The target is GTP pyrophosphokinase from Sarumanvirus.

Target sequence: MKIILDAIAFANEKHAGQVRRGSGDPYITHTLAVSYIVAAYKKSKKLPELLVAAILHDILEDTDTTFEELVARFGPLVASLVLELTNDEVQIKVLGKLAYQQNKVRGLSSYGLVLKLADRLHNVSDQPTLKMISDTEDLMATLVRQRKLSKTHKALVAAILKECQAQKDRICGVTHSVMTQHLTQR

Starting nanobody, numbered sequentially along the chain: QVQLVESGGGLVQAGGSLRLSCTASGYSFIILYMAWYRQAPGKERELVAAIYLSGSTDYADSVKGRFTISRDNTKNTVSLQMDSLKPEDTAVYYCNAEVFDLEEAELKVFWGQGTQVTVSS

Predicted starting complex, target first:
């Protein structure tokens, strides 16, 4: 419990002034939501470390925090998981975002994949674009077809796909087909 | 529980067109992948065209530019428009779907019964 509370305080300080792109809510609301999703889906002796890694998952990408600082404060498991979840902007430019993410989910550690899926579930639940929904569905298909998954991974994939469907229904459900005549509204 | 129902096969003259259709029915599933495979007598079953949940597609080289796969997610239907048909396109065509069962959280694979396409010269 103490390490989790310390992580929340640290993340709140480091993300101060940062906001969610869609809602404008403080960025800490995203990291807390991701940790809550992890707690809802994962049973593990390492759950405290997983929750800390969820709370801190963007700290290397979005703040001046260093890997060495994470090791010193939260230990090597947390630091390595946060590093796994940190995007490589050079590779994104080379491959494009979807291909980069597809490669990443194939190679993440089992714990890293739990964290990545929890992060994705929150992102698709929080004002997603149609492109984000479509890319997420491709990513889930890649994952299920091309990698062995734990029970927790599969449950998160199911939740993500259900959320994608719900969001398409909310937005009008046209992402997956070319519907030349359905847009005759005036 | 998912079932695949195929239609649209038949006999056609070389240079002609056919449209195959396959509808997936059931509940509590997401179709991740739908595809058409074909099998000519004495040959192995081969992929013809595939479409993913996002709408991305793959085609066998032998049909590229002549066949078009499309998907209507509101009806869980995949179609294969086959133009400029050749006698070598004669085969039994099978619908294939890979689905994620939302209740069991498992990948499942289904096959249709097959529909005959015959292209006369």
């Amino acid at each position: 419990m103490k390490i989790i509370l310390d992580a929340i305080a640290f993340a709140n300080e480091k993300h101060a002034g940062q906001v969610r792109r869609g809602s404008g809510d403080p960025y800490i609301t995203h990291t807390l939501a991701v940790s809550y999703i992890v707690a809802a889906y994962k049973k593990s002796k390492k759950l405290p470390e997983l929750l800390v890694a969820a709370i801190l998952h963007d700290i290397l990408e979005d703040t001046d925090t260093t890997f060495e600082e994470l090791v010193a404060r939260f230990g090597p498991l947390v630091a390595s998981l946060v590093l796994e979840l940190t995007n490589d902007e050079v590779q994104i430019k080379v491959l494009g975002k979807l291909a980069y993410q597809q490669n990443k989910v194939r190679g993440l550690s089992s714990y890293g994949l739990v964290l990545k899926l929890a992060d994705r579930l929150h992102n698709v639940s929080d004002q997603p674009t149609l492109k984000m929904i479509s890319d997420t569905e491709d990513l889930m298909a890649t994952l299920v077809r091309q990698r062995k998954l734990s029970k927790t991974h599969k449950a998160l994939v199911a939740a993500i796909l259900k959320e994608c469907q719900a969001q398409k229904d909310r937005i009008c459900g046209v992402t997956h087909s070319v519907m030349t005549q359905h847009l005759t509204q005036r | 529980q998912v079932q695949l129902v195929e239609s649209g096969g038949g006999l056609v003259q070389a240079g002609g067109s056919l449209r195959l259709s396959c509808t997936a029915s059931g509940y509590s599933f997401i179709i991740l992948y739908m595809a058409w495979y074909r099998q000519a007598p004495g040959k192995e079953r081969e992929l013809v065209a595939a479409i993913y949940l996002s709408g991305s597609t793959d085609y066998a080289d032998s049909v590229k530019g002549r066949f078009t796969i499309s998907r209507d997610n509101t009806k869980n239907t995949v179609s294969l428009q086959m133009d400029s048909l050749k006698p070598e396109d004669t085969a039994v065509y099978y619908c294939n779907a890979e689905v994620f069962d939302l209740e069991e959280a498992e990948l499942k694979v289904f096959w249709g019964q097959g529909t005959q396409v015959t292209v006369s010269s």

All structures and binding outcomes here are computational predictions, and none has been measured.

Problem: What is the predicted binding outcome of changing the nanobody's alanine 105 to proline?

Solution: An improvement. The starting design has no reliable pose, whereas this variant settles with Pro105, in CDR3, against the target's Lys154 and Ala158. Proline restricts the backbone and offers a nonpolar ring, so it may both steady the loop and fit the helical surface. This variant becomes the template, the design on which further substitutions are made.

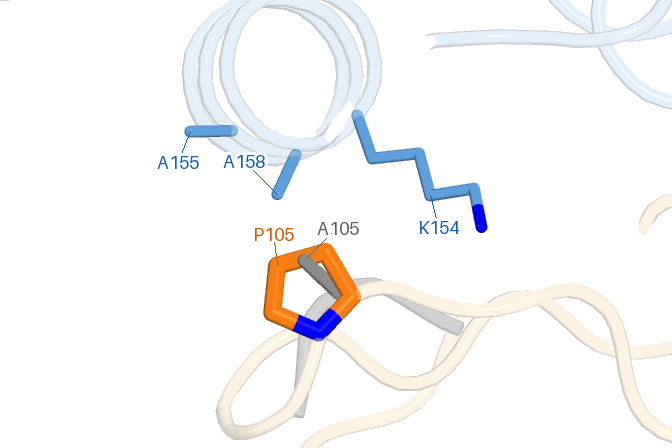
Alanine 105 to proline beside target Lys154, Ala155 and Ala158, with the old side chain gray, the new one orange and target residues blue. Here and below, any dashes link polar atoms that lie close in one sampled model; the description keeps to bonds found in a majority of the models.

Problem: Is a variant with serine 56 to arginine and phenylalanine 100 to tyrosine expected to keep, gain or lose binding?

Solution: It is likely to gain binding. In CDR3, Tyr100 keeps phenylalanine's packing against target Val144, Val157, Ala158 and Leu161, and now hydrogen bonds to the backbone of Lys154. In CDR2, Arg56 brushes target Asp138, where serine had no lasting contact. The binder's Leu32 loses contact with target Ala141. Either substitution could account for the gain, and both enter the template.

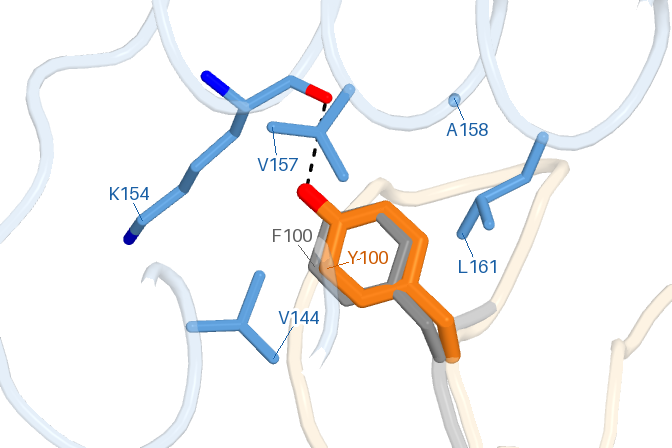
Phenylalanine 100 to tyrosine among target Val144, Lys154, Val157, Ala158 and Leu161.

Problem: After changing glutamate 98 to tryptophan, does predicted binding go down?

Solution: Yes, it falls sharply. Glu98 in CDR3 forms a salt bridge with target Arg145, while tryptophan only rests against that arginine. The pose shifts, and the binder's Leu32 regains target Ala141. The added packing apparently cannot replace the charge pair, and the template keeps Glu98.

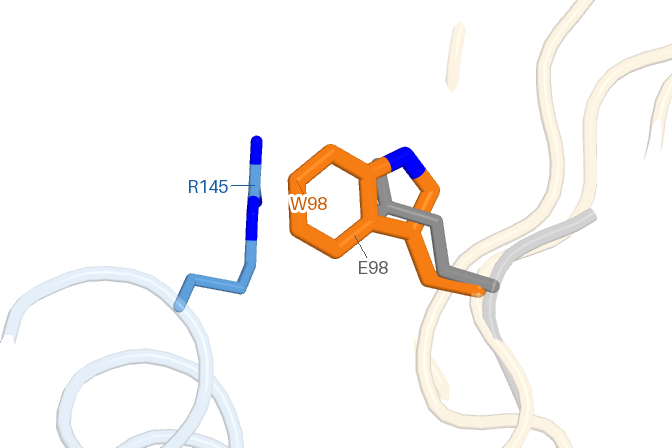
Glutamate 98 to tryptophan next to target Arg145.

Problem: Does the tyrosine 100 to asparagine variant retain less predicted affinity than the template?

Solution: Yes, far less. Tyr100 covers the target's nonpolar patch of Val144, Val157, Ala158 and Leu161, and with asparagine no dependable pose emerges. Asparagine can form hydrogen bonds, but is probably too short and polar to cover this patch. Tyr100 stays.

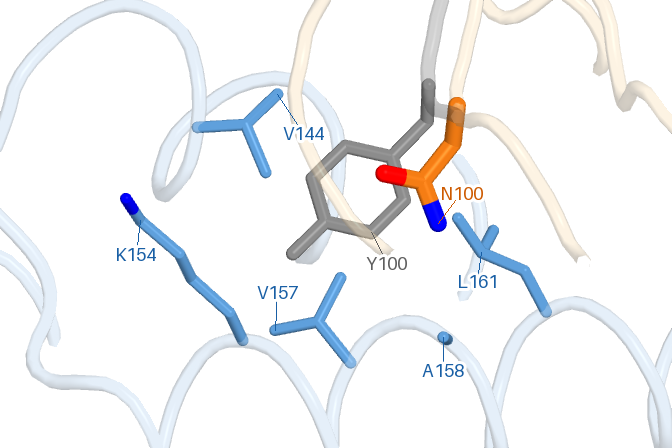
Tyrosine 100 to asparagine, shown with target Val144, Lys154, Val157, Ala158 and Leu161.

Problem: If the serine 54 to aspartate variant were made, would its grip be expected to loosen?

Solution: Yes, its predicted grip loosens greatly. Ser54 in CDR2 lies against target Ser134 and hydrogen bonds to Asp138. Aspartate instead puts a negative charge beside the negative Asp138, and repulsion is the likely problem. The pose moves, and the binder's Leu32 comes away from target Leu161. The template keeps Ser54.

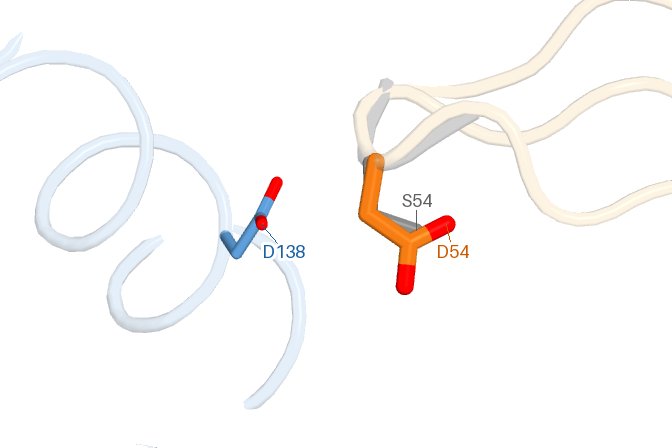
Serine 54 to aspartate near target Asp138, with the old binder laid onto the new pose.

Problem: Does tyrosine 52 to threonine favor or disfavor predicted binding?

Solution: It favors it. Tyr52 in CDR2 only grazes target Asp138 and Arg145, and threonine grazes Asp138 alone. No new contact explains the gain, though removing a bulky, little-used ring may let neighboring residues settle. Thr52 joins the template.

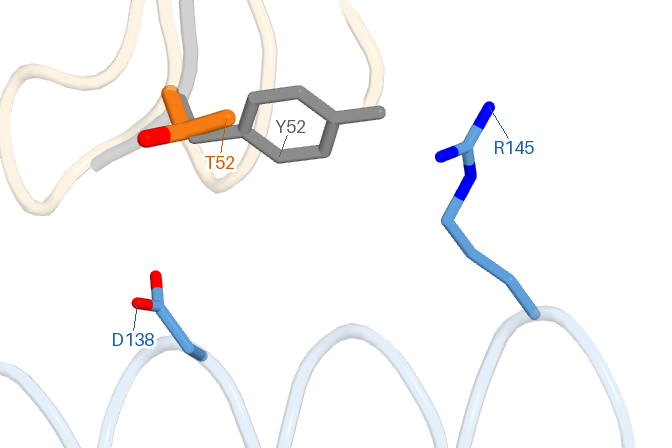
Tyrosine 52 to threonine, with target Asp138 and Arg145.

Problem: What is the predicted binding outcome of tyrosine 33 to leucine?

Solution: No meaningful shift. Tyr33 in CDR1 lies against target Arg145, and leucine does the same. Arginine has a hydrocarbon stretch below its charged tip, so nonpolar contact may be enough here without an aromatic ring. The template keeps Tyr33.

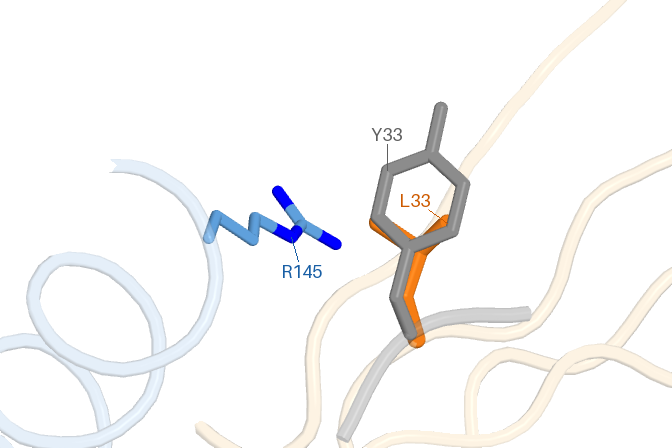
Tyrosine 33 to leucine beside target Arg145.

Problem: Is a variant with phenylalanine 29 to isoleucine and threonine 57 to isoleucine expected to keep, gain or lose binding?

Solution: It is likely to gain binding. Neither position 29 in CDR1 nor position 57 in CDR2 touches the target consistently, before or after, so the contacts give no explanation. An effect on loop shape is possible, but neither substitution can be credited alone. Both are carried forward.

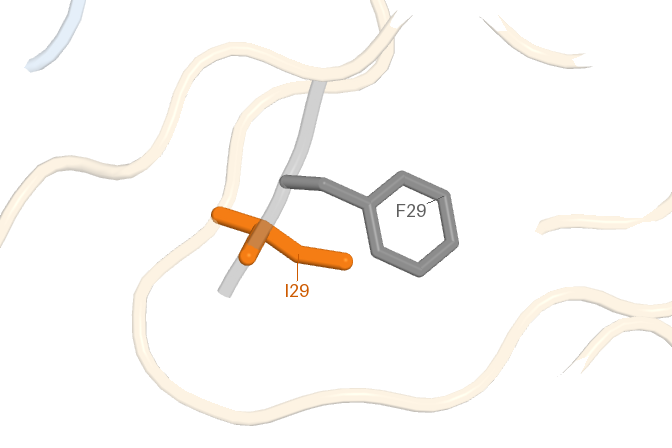
Phenylalanine 29 to isoleucine, with no target residue close enough to draw.

Problem: After changing lysine 108 to tyrosine, does predicted binding go down?

Solution: No, it stays about level. Neither side chain at this CDR3 position makes lasting contact with the target, which probably explains why trading a positive charge for a ring matters little. Lys108 remains.

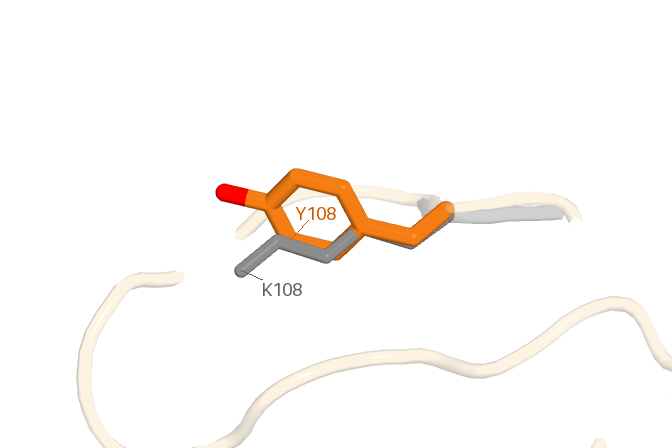
Lysine 108 to tyrosine, with no target residue near enough to show.

Problem: Does a variant with glutamate 103 to alanine and leucine 107 to tyrosine retain less predicted affinity than the template?

Solution: No, it retains about the same. Both positions are in CDR3. Position 103 stays clear of the target, while Tyr107 lies against target Val144 and Arg145, just as leucine does. The binder's Tyr33 loses its contact with Arg145. The larger ring seems to fit in this combination, but the pair brings no net benefit and is not kept.

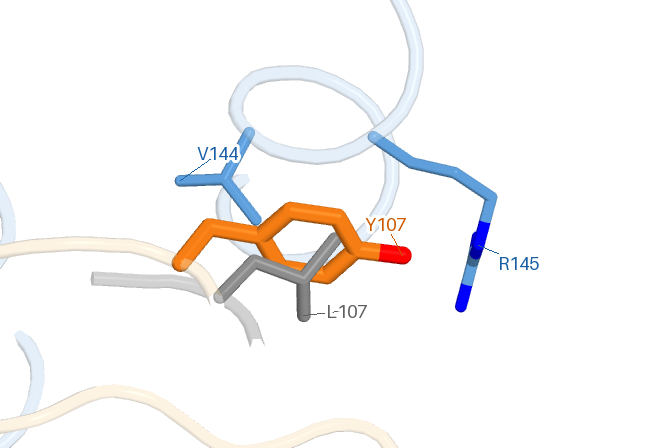
Leucine 107 to tyrosine against target Val144 and Arg145.

Problem: If a variant with serine 28 to aspartate and leucine 107 to tyrosine were made, would its grip be expected to loosen?

Solution: Yes, its predicted grip is much weaker. Ser28 in CDR1 has no stable target contact and Leu107 touches target Val144 and Arg145, but the variant has no reliable pose to compare. Since Tyr107 is tolerated alongside Ala103, suspicion falls on Asp28 or on this particular pairing. Neither substitution is tested alone, so the cause remains uncertain. The template is unchanged.

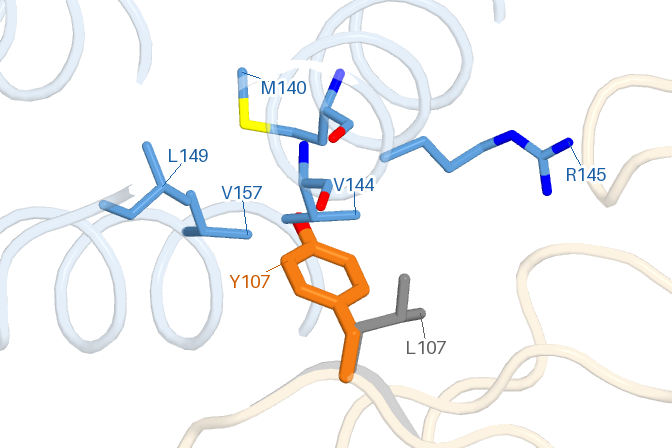
Leucine 107 to tyrosine near target Met140, Val144, Arg145, Leu149 and Val157, with the variant laid onto the earlier design's pose.

Problem: Does glutamate 98 to tyrosine favor or disfavor predicted binding?

Solution: It strongly disfavors it. Like tryptophan, tyrosine leans on target Arg145 but gives up the salt bridge. The similar result with different aromatic rings suggests that the negative charge is what counts here. Glu98 stays.

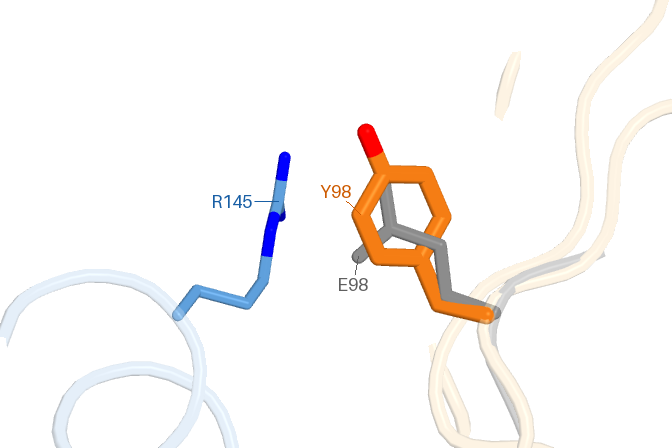
Glutamate 98 to tyrosine beside target Arg145.

Problem: What is the predicted binding outcome of glutamate 103 to alanine on its own?

Solution: No meaningful shift. Neither residue holds a contact with the target. Unlike Glu98 in the same loop, Glu103 has no steady partner there, so its charge appears dispensable. This also suggests that it was not masking a large effect of Tyr107 earlier. The template keeps Glu103.

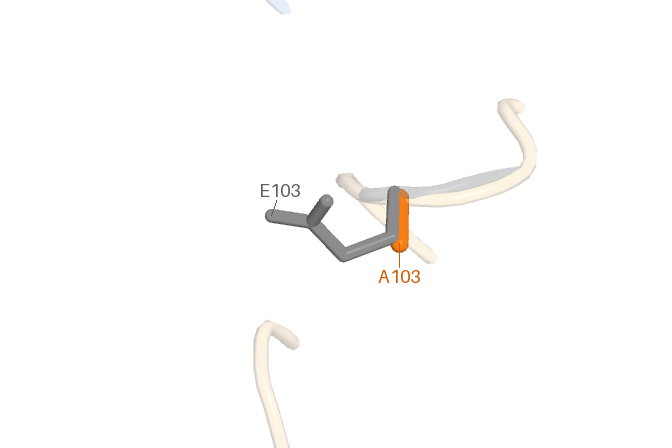
Glutamate 103 to alanine, with no target residue within drawing range.

Problem: Is the glycine 26 to glutamate variant expected to keep, gain or lose binding?

Solution: It is likely to lose binding. This CDR1 position makes no consistent target contact with either residue, so the interface does not show why. Glycine can adopt backbone angles that other residues find costly, and the loop may depend on that freedom. Gly26 is retained.

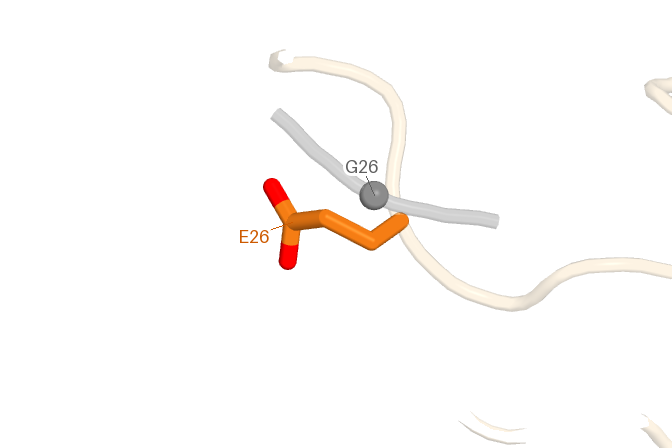
Glycine 26 to glutamate, with no target residue close enough to appear.

Problem: After changing arginine 56 to lysine, does predicted binding go down?

Solution: No, it stays about level. In the current template Arg56 forms a salt bridge with target Asp138, closer engagement than when it was introduced. Lysine preserves the bridge, suggesting that either long, positive side chain serves. Arg56 remains.

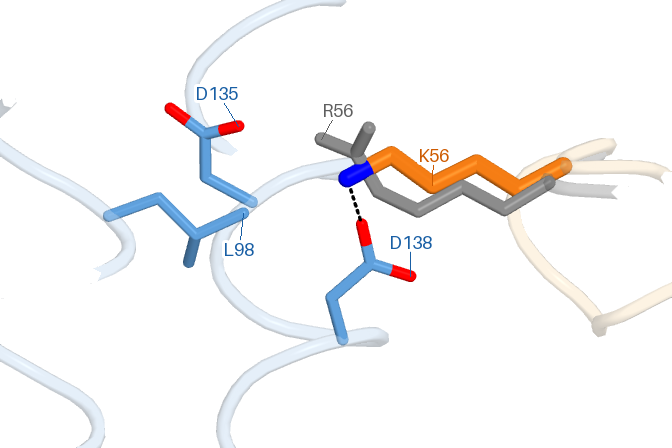
Arginine 56 to lysine, with target Leu98, Asp135 and Asp138.

Problem: Does the serine 54 to alanine variant retain less predicted affinity than the template?

Solution: No, it retains about the same. Alanine still sits against target Ser134 but cannot hydrogen bond to Asp138. That bond therefore seems to contribute little, and the earlier loss with aspartate more likely comes from its charge or added size. The template keeps Ser54.

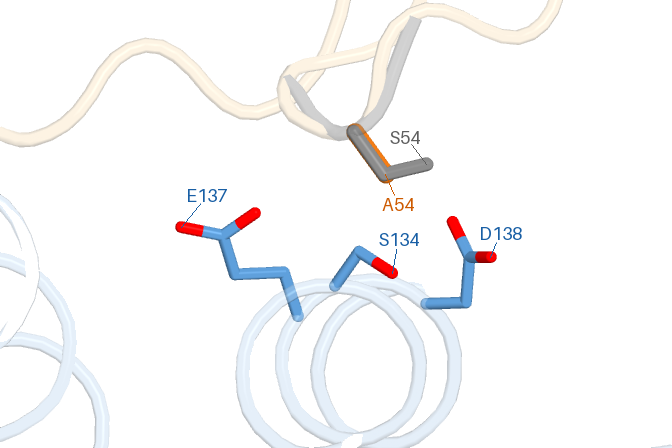
Serine 54 to alanine near target Ser134, Glu137 and Asp138.

Problem: If the tyrosine 33 to aspartate variant were made, would its grip be expected to loosen?

Solution: Yes, its predicted grip loosens. Asp33 replaces tyrosine's packing on target Arg145 with a salt bridge. Elsewhere, the binder's Leu32 picks up target Ala141, while its Glu106 loses packing against target Lys154. Since leucine is tolerated, position 33 seems to prefer nonpolar bulk, and an extra acid may add little when Glu98 already pairs with Arg145. Tyr33 stays.

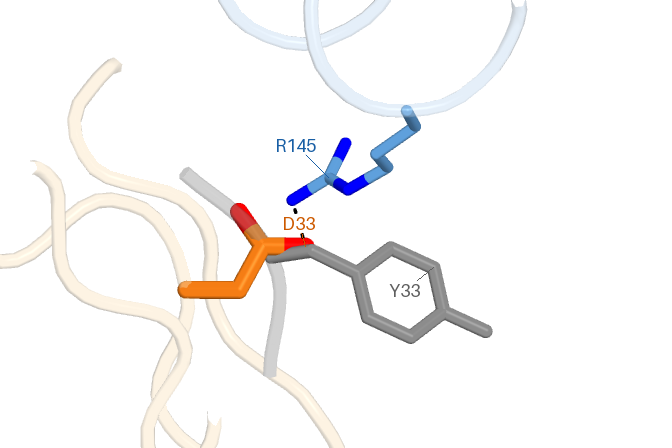
Tyrosine 33 to aspartate next to target Arg145.

The best design overall is the template carrying Ile29, Thr52, Arg56, Ile57, Tyr100 and Pro105. Its predicted binding is far better than that of the start, and its interface is modelled with confidence.

Final sequence: QVQLVESGGGLVQAGGSLRLSCTASGYSIIILYMAWYRQAPGKERELVAAITLSGRIDYADSVKGRFTISRDNTKNTVSLQMDSLKPEDTAVYYCNAEVYDLEEPELKVFWGQGTQVTVSS

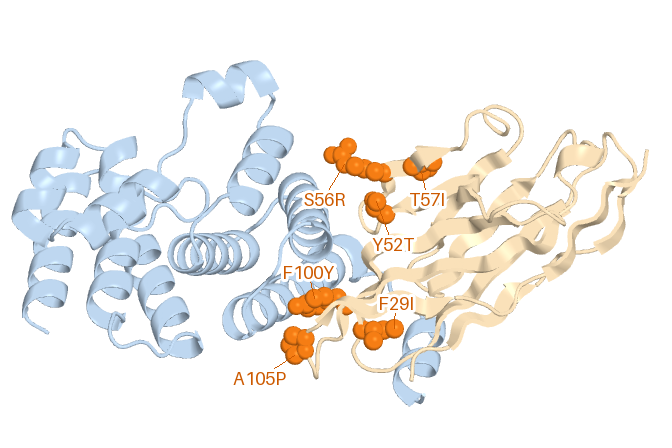
The whole final complex, with the target pale blue, the binder pale orange and side chains that differ from the start as orange spheres.

For this target, the predictions favor a CDR3 that covers the nonpolar helical patch of Val144, Val157, Ala158 and Leu161. Binder position 100 suits an aromatic ring, with tyrosine also reaching the target's Lys154 backbone, and position 105 suits proline. The binder's Leu32, Leu102 and Leu107 extend this packing, and its Glu106 pairs with target Lys154.

At target Arg145, the predictions favor glutamate at binder position 98 and a sizable hydrophobic side chain, tyrosine or leucine, at 33. Around target Asp138, they favor arginine or lysine at binder position 56, a small uncharged residue at 54 and threonine over tyrosine at 52, while the binder's Leu53 rests on target Glu137.

The predictions argue against aromatic rings at binder position 98, a short polar residue at 100, and aspartate at 33 or 54. Positions away from the interface also need care: 103 and 108 tolerate the substitutions tried, but the models favor keeping Gly26, including Ile29 and Ile57 together, and avoiding Asp28 combined with Tyr107.